Researcher: The target is competence protein A from Avibacterium.

Target sequence: MINIKQKSYQKIQIGIWKSAQGYDCVCFDGQYQAHYLQLKSGLDSNKINQWVAQLFPDNNLKYLSFVTAIAPQNTWFKTLILPYPLKPNECEQQCRFLLSKELPIPLTEIWFDYASSVLKQGFKLDIFAIKKQIAKDYVSEYQTISIDVLDSAINSIIRAFEYLHQNELENDALLLYQDEQQSLAIQLHFQGMSFMQKIDTNLTALYQDFCQRYHLTPKKVYVLSQSQQFEDCPPDWVKINTDIPIIALGNALWKQLFYKNQFASL

Starting minibinder: MRRYFPENYIDMTLSELADELEERIENGDDDFEELMRIVDTALYRLDADDEEGREVLRRLKRYVDDDFVDALYEQIHS

Here is the predicted structure of the unmutated complex.
């Protein structure tokens, strides 16, 4: 009989993302420094284990928890503002009711989750949903590892921007992100989120399209490009730079406490 | 955002997850990663303020370090 209570162990969270050039893995070490491993020749669990052993050279047993993300076009989001807080059962009932009402597929074919926030006058419920088969297809691309968490790439990008900025983002700030596959504009509002995704569009053009569609001019713009197709940004945009792939970085930041303690969170 | 649960655990109750952990350990299952996944799944779904949640938490702590369980619970419900 094995008694795992007598063993020294720890959970090691790894953010992973499939890019055009392979798999991006990001992990924070015991000093909260981010480390990046790129797997160009396909997913190799032995290389991941060797990498983790280098980052954590102690003899503790390692439980590897992999976090990845779903592209925005495969997810459904809704934000509810309610007059008073709900208990967890009531939150789930609200999610089930809304999903049944707004989506044309049975609840048995949907995976959903929510995040709740207490407001000064009320309660905020952020609902995320995906079709089960799409989620299973995503996970099957990681066939040599077990994915524990499947988040939205939008959420991962937001977390990475906040982490790299080292401060809370202003309300209604516009986040502009670009990689070799896509360009995204993301703006968080009190009552939800506005976003726009384009392929083969530079960030200046995306900004103009976003402002025209939503009839506004953001007071603060943050920009992060990880594309070789760089262009100059207006000087009033805040440029964020990193060598770490930010979707994988944001995946690694999923529910990390040091991230919240760095700049105070709700 | 979405916690992906393995298909064999997604429809289990909290009590059934605790039963599964105990049965595997008593049968000598040494797949540490899978045992921890069961624990993680149960902690994600339980409420420590609920009587059923407290009982399941106590059952998990029979086999898994108390401080680790508490730390993981706090991370999940933060």
């Amino acid at each position: 009989m094995i008694n795992i209570k007598q063993k020294s162990y720890q959970k090691i969270q790894i953010g992973i993302w499939k890019s055009a050039q392979g798999y991006d893995c990001v992990c924070f070490d015991g000093q909260y420094q981010a480390h990046y491993l790129q797997l160009k020749s396909g997913l190799d669990s032995n290389k991941i284990n060797q990498w983790v052993a280098q980052l954590f050279p102690d003899n503790n047993l390692k439980y590897l928890s992999f976090v990845t993300a779903i592209a925005p076009q495969n997810t459904w989001f809704k934000t509810l503002i309610l007059p008073y807080p709900l208990k967890p059962n009531e939150c789930e009932q609200q999610c089930r009711f809304l999903l049944s009402k707004e989506l044309p597929i049975p609840l048995t074919e949907i995976w959903f989750d929510y995040a709740s926030s207490v407001l000064k006058q009320g309660f905020k419920l952020d609902i995320f949903a995906i079709k089960k088969q799409i989620a299973k297809d995503y996970v099957s691309e990681y066939q040599t590892i077990s994915i524990d968490v499947l988040d939205s790439a939008i959420n991962s990008i937001i977390r990475a921007f906040e982490y790299l900025h080292q401060n809370e983002l202003e309300n209604d700030a516009l986040l502009l992100y670009q990689d070799e596959q896509q360009s995204l504009a993301i703006q968080l509002h009190f009552q939800g989120m506005s976003f726009m995704q384009k392929i083969d569009t530079n960030l200046t053009a995306l900004y103009q399209d976003f402002c025209q569609r939503y009839h506004l001019t953001p007071k603060k713009v943050y920009v992060l490009s990880q594309s070789q197709q760089f262009e100059d940004c207006p000087p009033d945009w805040v440029k964020i730079n990193t060598d770490i792939p930010i979707i994988a970085l944001g995946n690694a930041l999923w529910k990390q406490l040091f991230y919240k303690n760095q700049f105070a969170s709700l | 955002m979405r916690r992906y649960f393995p298909e064999n655990y997604i429809d289990m109750t909290l009590s059934e997850l605790a039963d599964e952990l105990e049965e595997r350990i008593e049968n000598g299952d040494d797949d540490f990663e899978e045992l921890m996944r069961i624990v993680d799944t149960a902690l994600y779904r339980l409420d420590a303020d609920d009587e059923e949640g407290r009982e399941v938490l106590r059952r998990l702590k029979r086999y898994v370090d108390d401080d680790f369980v508490d730390a993981l619970y706090e991370q999940i419900h933060s």

Modeller: All structures and effects on binding here are a prediction model's plausible guesses, not measurements.

Researcher: Do the binder mutations Y4R, V64D and F68V together improve recognition of the target?

Modeller: No, predicted recognition worsens, so the starting design remains the reference, our best so far. There, binder Y4 rests against target W111 and V139, V64 against target I4 and Y9, and F68 against target Y9, Q10 and K11. The variant cannot be placed reliably. Losing hydrophobic surface is a likely cause, but no single mutation can be blamed.

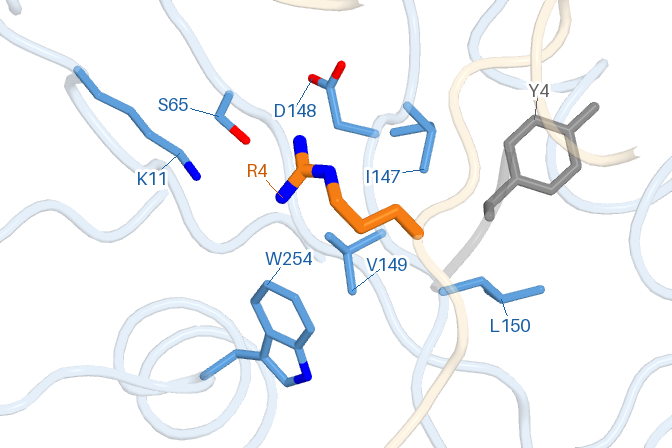
Y4R near target K11, D148 and L150, with the old side chain gray, the new one orange and target residues blue. Here and below, any dashes link polar atoms that lie close in one sampled model; only those that persist from model to model count as bonds in the text.

Researcher: Tell me whether L72K improves affinity.

Modeller: No, predicted affinity drops. L72, in binder helix 4, lies against target K11. The variant has no dependable pose, so repulsion between the lysines is only an inference.

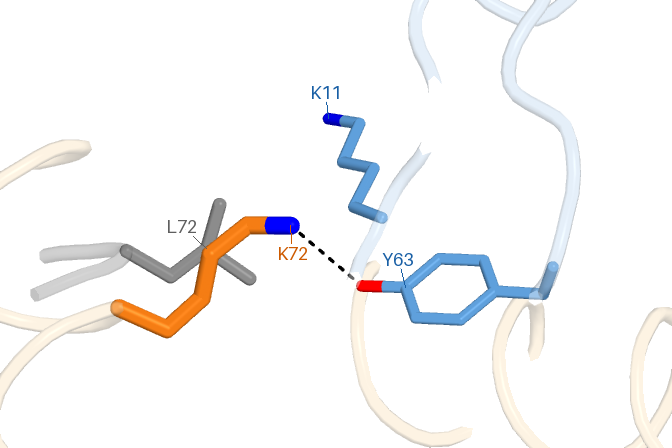
L72K with target K11 and Y63.

Researcher: Sort R3L into one of three bins: stronger binder, weaker binder, or no change.

Modeller: A far stronger binder, as predicted, and the new reference. The arginine, in the binder's N-terminal loop, touches target D148 but sits near the like charge of target K11. Leucine instead nestles against target F112 and F128, and takes over from binder R2 a backbone hydrogen bond to target L150. Relieving repulsion and covering an aromatic patch probably both help.

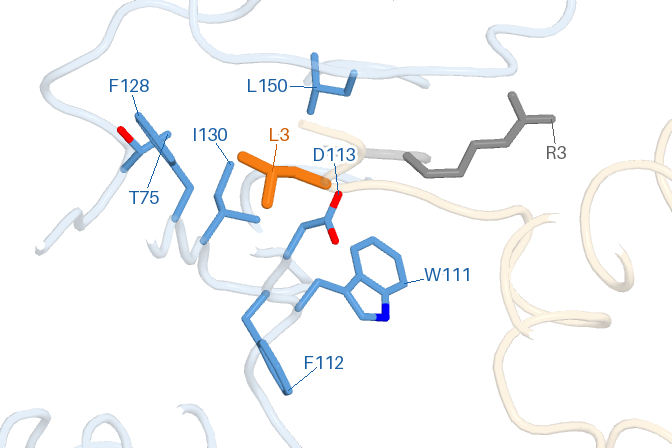
R3L, with the old binder laid onto the new pose, near target F112, F128 and L150.

Researcher: Hypothetically, would R37T make binding worse or better?

Modeller: Neither, by prediction, so the reference keeps R37. This residue in binder helix 2 forms a salt bridge with target D148, whereas threonine only grazes target Y63 and D148. The bridge may be dispensable, or offset by new contacts such as binder L35 with target I4.

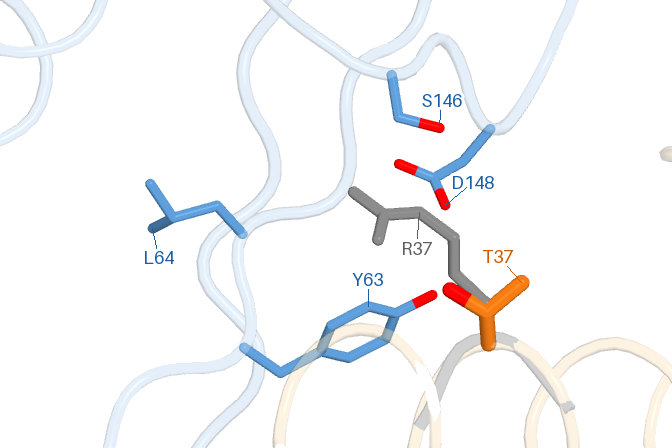
R37T with target Y63, S146 and D148.

Researcher: Does the Y44Q variant show enhanced affinity over the reference?

Modeller: No, computed affinity is greatly diminished. Y44, in binder helix 2, hydrogen-bonds to target D113 and lies against both it and target W254. Glutamine keeps only a faint touch on W254. Although it can form hydrogen bonds, it apparently lacks the reach and broad ring this site favors.

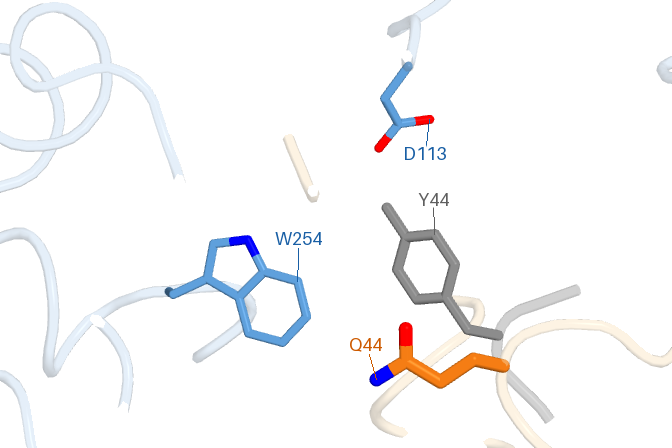
Y44Q with target D113 and W254.

Researcher: Is the D11L variant going to bind worse?

Modeller: Yes, it is predicted to. Neither residue at this binder loop position holds a steady target contact, so direct contacts don't explain it. Neighboring binder I10 loses its contact with target W111, which may reflect a disturbed loop.

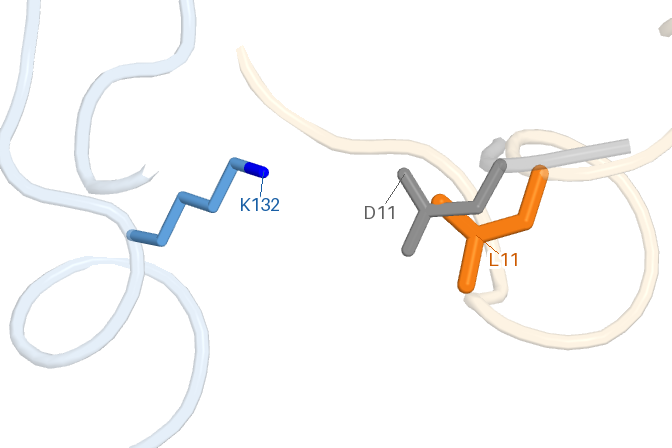
D11L with target K132.

Researcher: Do N27V, V64L and Q75W together confer improved recognition?

Modeller: No, modelled recognition worsens. Binder position 27 has no lasting contact either way. L64 sits more firmly against target I4 and Y9, and W75 keeps the contact with target K255 while adding K11, Q13 and W254. However, binder D65 loses its packing against target Y9, as does binder L72 against target K11. The larger side chains may displace their neighbors, though this trial cannot separate their effects.

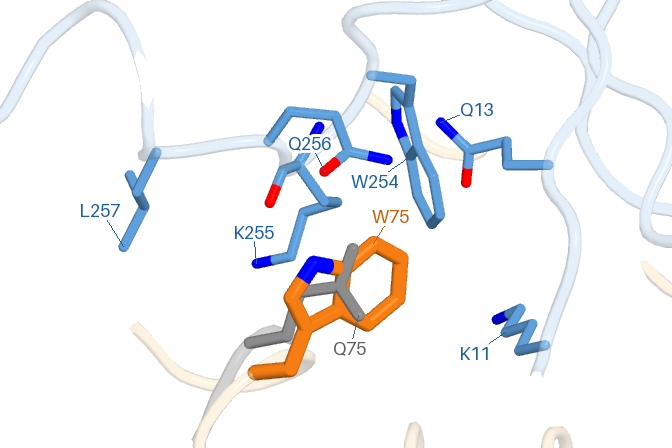
Q75W with target K11, Q13, W254 and K255.

Researcher: Can you tell me whether combining L3E, E7G and R62E improves affinity?

Modeller: No, predicted affinity drops sharply. Binder position 3 leaves target F112 and F128, position 7 loses its salt bridge to target K136, and position 62 still only brushes target K5. The pose shifts, and binder M1 lets go of target D126, F128 and D151. A charge at the aromatic patch is a plausible culprit, but it is not tested alone.

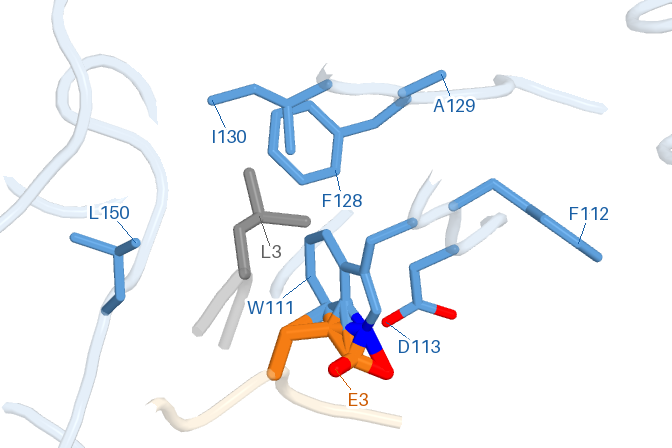
L3E with target F112, F128 and L150.

Researcher: Which bin does I25V belong in: stronger, weaker, or no change?

Modeller: No predicted change, and the reference stays. I25, in binder helix 1, touches target I4, while the shorter valine has no steady partner. That contact seems to matter little.

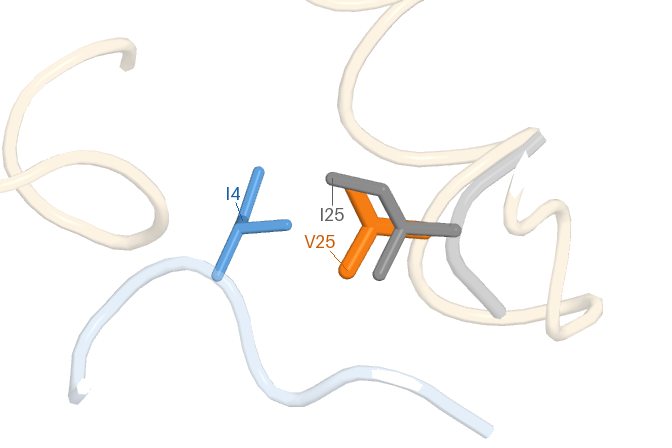
I25V with target I4.

Researcher: Would E7Q make binding worse or better?

Modeller: Neither is expected, so E7 stays. This binder loop glutamate pairs with target K136, which glutamine scarcely reaches. The salt bridge looks expendable, perhaps because water competes for both charges.

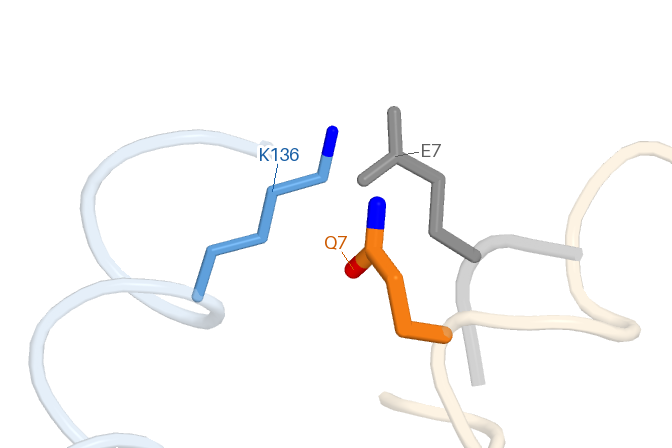
E7Q with target K136.

Researcher: Does E33Q show enhanced affinity over the reference?

Modeller: Yes, predicted affinity is enhanced, and the reference now carries R3L and E33Q. The glutamate in binder helix 2 only skims target K62, Y63 and L64. Glutamine hydrogen-bonds to the backbone of target K62 and L64 and rests against Y63 between them. Its amide can donate hydrogen bonds as well as accept them, which probably suits this strand better than a carboxylate does.

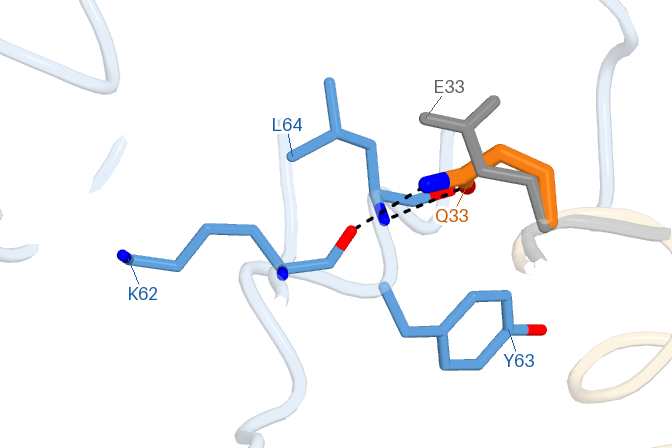
E33Q with target K62, Y63 and L64.

Researcher: Does the combination of R37E, Y44F and Q75N improve recognition?

Modeller: No, predicted recognition is much worse. Binder E37 replaces the salt bridge to target D148 with a like charge. F44 lacks the hydroxyl that bonds to target D113, and its packing loosens. N75 trades a hydrogen bond with target Q13 for one with the backbone of target K255. Repulsion and the missing hydroxyl are both plausible causes, with their shares unknown.

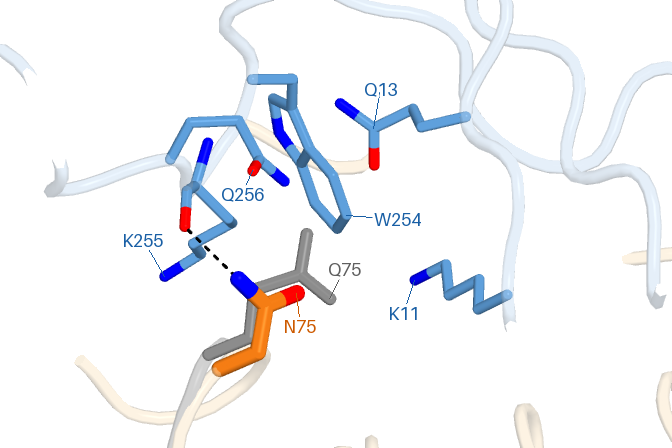
Q75N with target Q13, W254 and K255.

Researcher: Tell me whether F5Y, F32R and D47N together improve affinity.

Modeller: No, computed affinity drops. In the binder's loops, Y5 and N47 settle against target W111 and P88, respectively. In helix 2, though, F32 contacts target I4, Y9, L61, K62 and Y63, while arginine keeps only Y9 and L61 and approaches the positive target K7. That may outweigh the gains, although the trial does not isolate it.

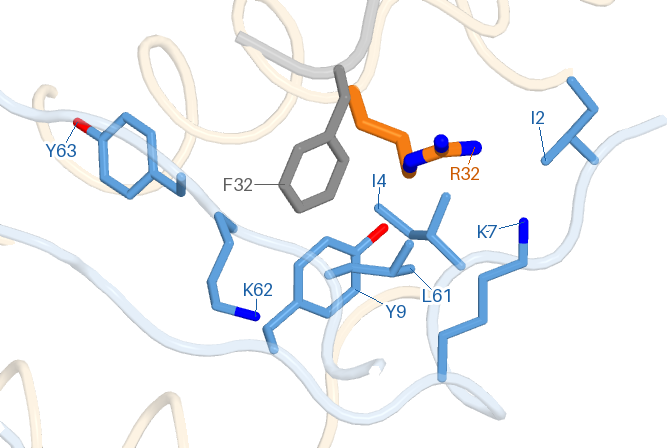
F32R with target K7, Y9, L61 and Y63.

Researcher: How would you sort D65V: stronger, weaker, or no change?

Modeller: No change in modelled binding, so it is not carried forward. Binder D65, in the loop before helix 4, touches target Y9 and bonds to it through the backbone. Valine loses that bond but lies against target K5 and Y9, apparently an even trade.

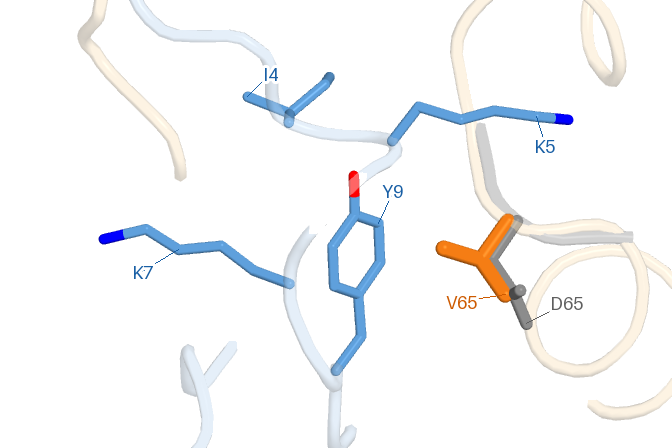
D65V with target K5 and Y9.

Researcher: Hypothetically, is binding worse or better with F68S?

Modeller: Worse, in the prediction. F68, in binder helix 4, spans target Y9, Q10 and K11, whereas serine reaches only Y9. Binder D65 also loses hold of target Y9. A small polar side chain probably covers too little of this strand.

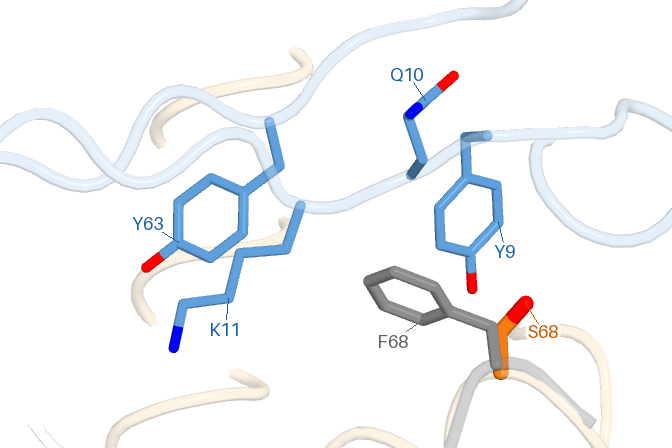
F68S with target Y9, Q10 and K11.

Researcher: Does the variant with I25V, R37K and I76Y show enhanced affinity over the reference?

Modeller: Yes, predicted affinity is enhanced, and all three mutations enter the reference. Binder V25 gives up target I4, and K37 swaps the bridge to target D148 for a hydrogen bond to target S146. In helix 4, Y76 keeps the backbone bond to target K255, adds packing against target W254 and K255, and hydrogen-bonds to target K11. Since I25V and R37T are each about neutral in earlier trials, the tyrosine is a plausible contributor, but no variant isolates it.

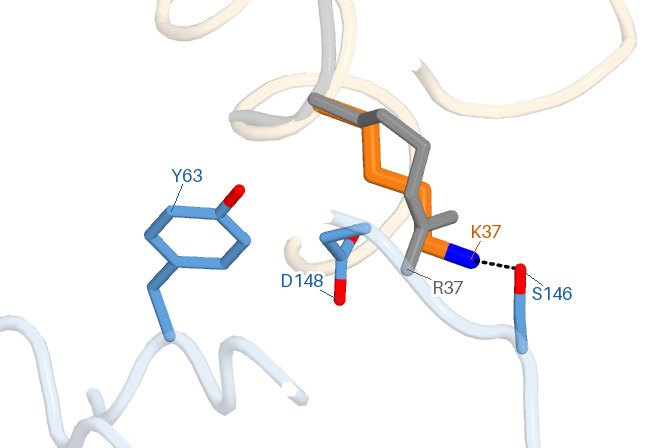
R37K with target Y63, S146 and D148.

Researcher: Which design ranks best overall?

Modeller: The one carrying R3L, I25V, E33Q, R37K and I76Y, which is predicted to bind far better than the start.

Its sequence: MRLYFPENYIDMTLSELADELEERVENGDDDFQELMKIVDTALYRLDADDEEGREVLRRLKRYVDDDFVDALYEQYHS

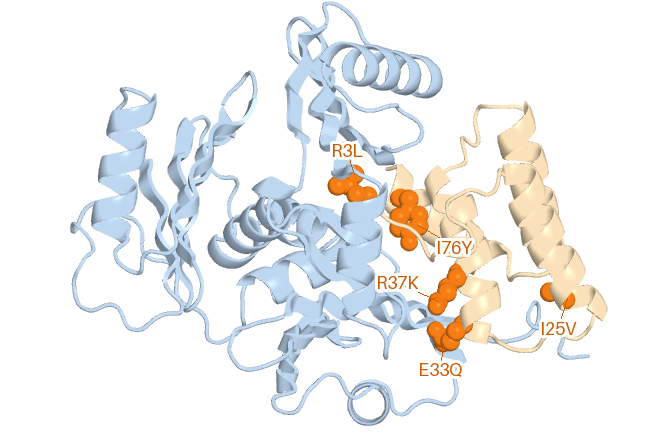
The whole final complex, with the target pale blue, the binder pale orange and side chains that differ from the start as orange spheres.

Researcher: What does this target want from a binder?

Modeller: The predictions favor a hydrophobic N-terminal segment secured by backbone hydrogen bonds. Leucine at binder position 3, against target F112, F128 and I130, has the clearest support. Binder M1 and Y4 add packing nearby, though neither is tested alone.

Along binder helix 2, they favor an aromatic ring at 32 beside target Y9 and L61, an amide at 33 for the backbone of target K62 and L64, and tyrosine at 44 for target D113 and W254. Binder D40 pairs with target K11 but is never varied. In helix 4, they favor phenylalanine at 68 and, less certainly, tyrosine at 76.

They disfavor shrinking binder Y44 or F68 to smaller polar residues, and placing positive charge near target K11. Combined mutations also suggest avoiding like charges near target K7 and D148. Binder D11 is worth keeping, and it forms a salt bridge with target K132 in the final model. Binder positions 7, 25, 37 and 65 tolerate the single mutations tried, so a visible contact is not always one that predicted binding depends on.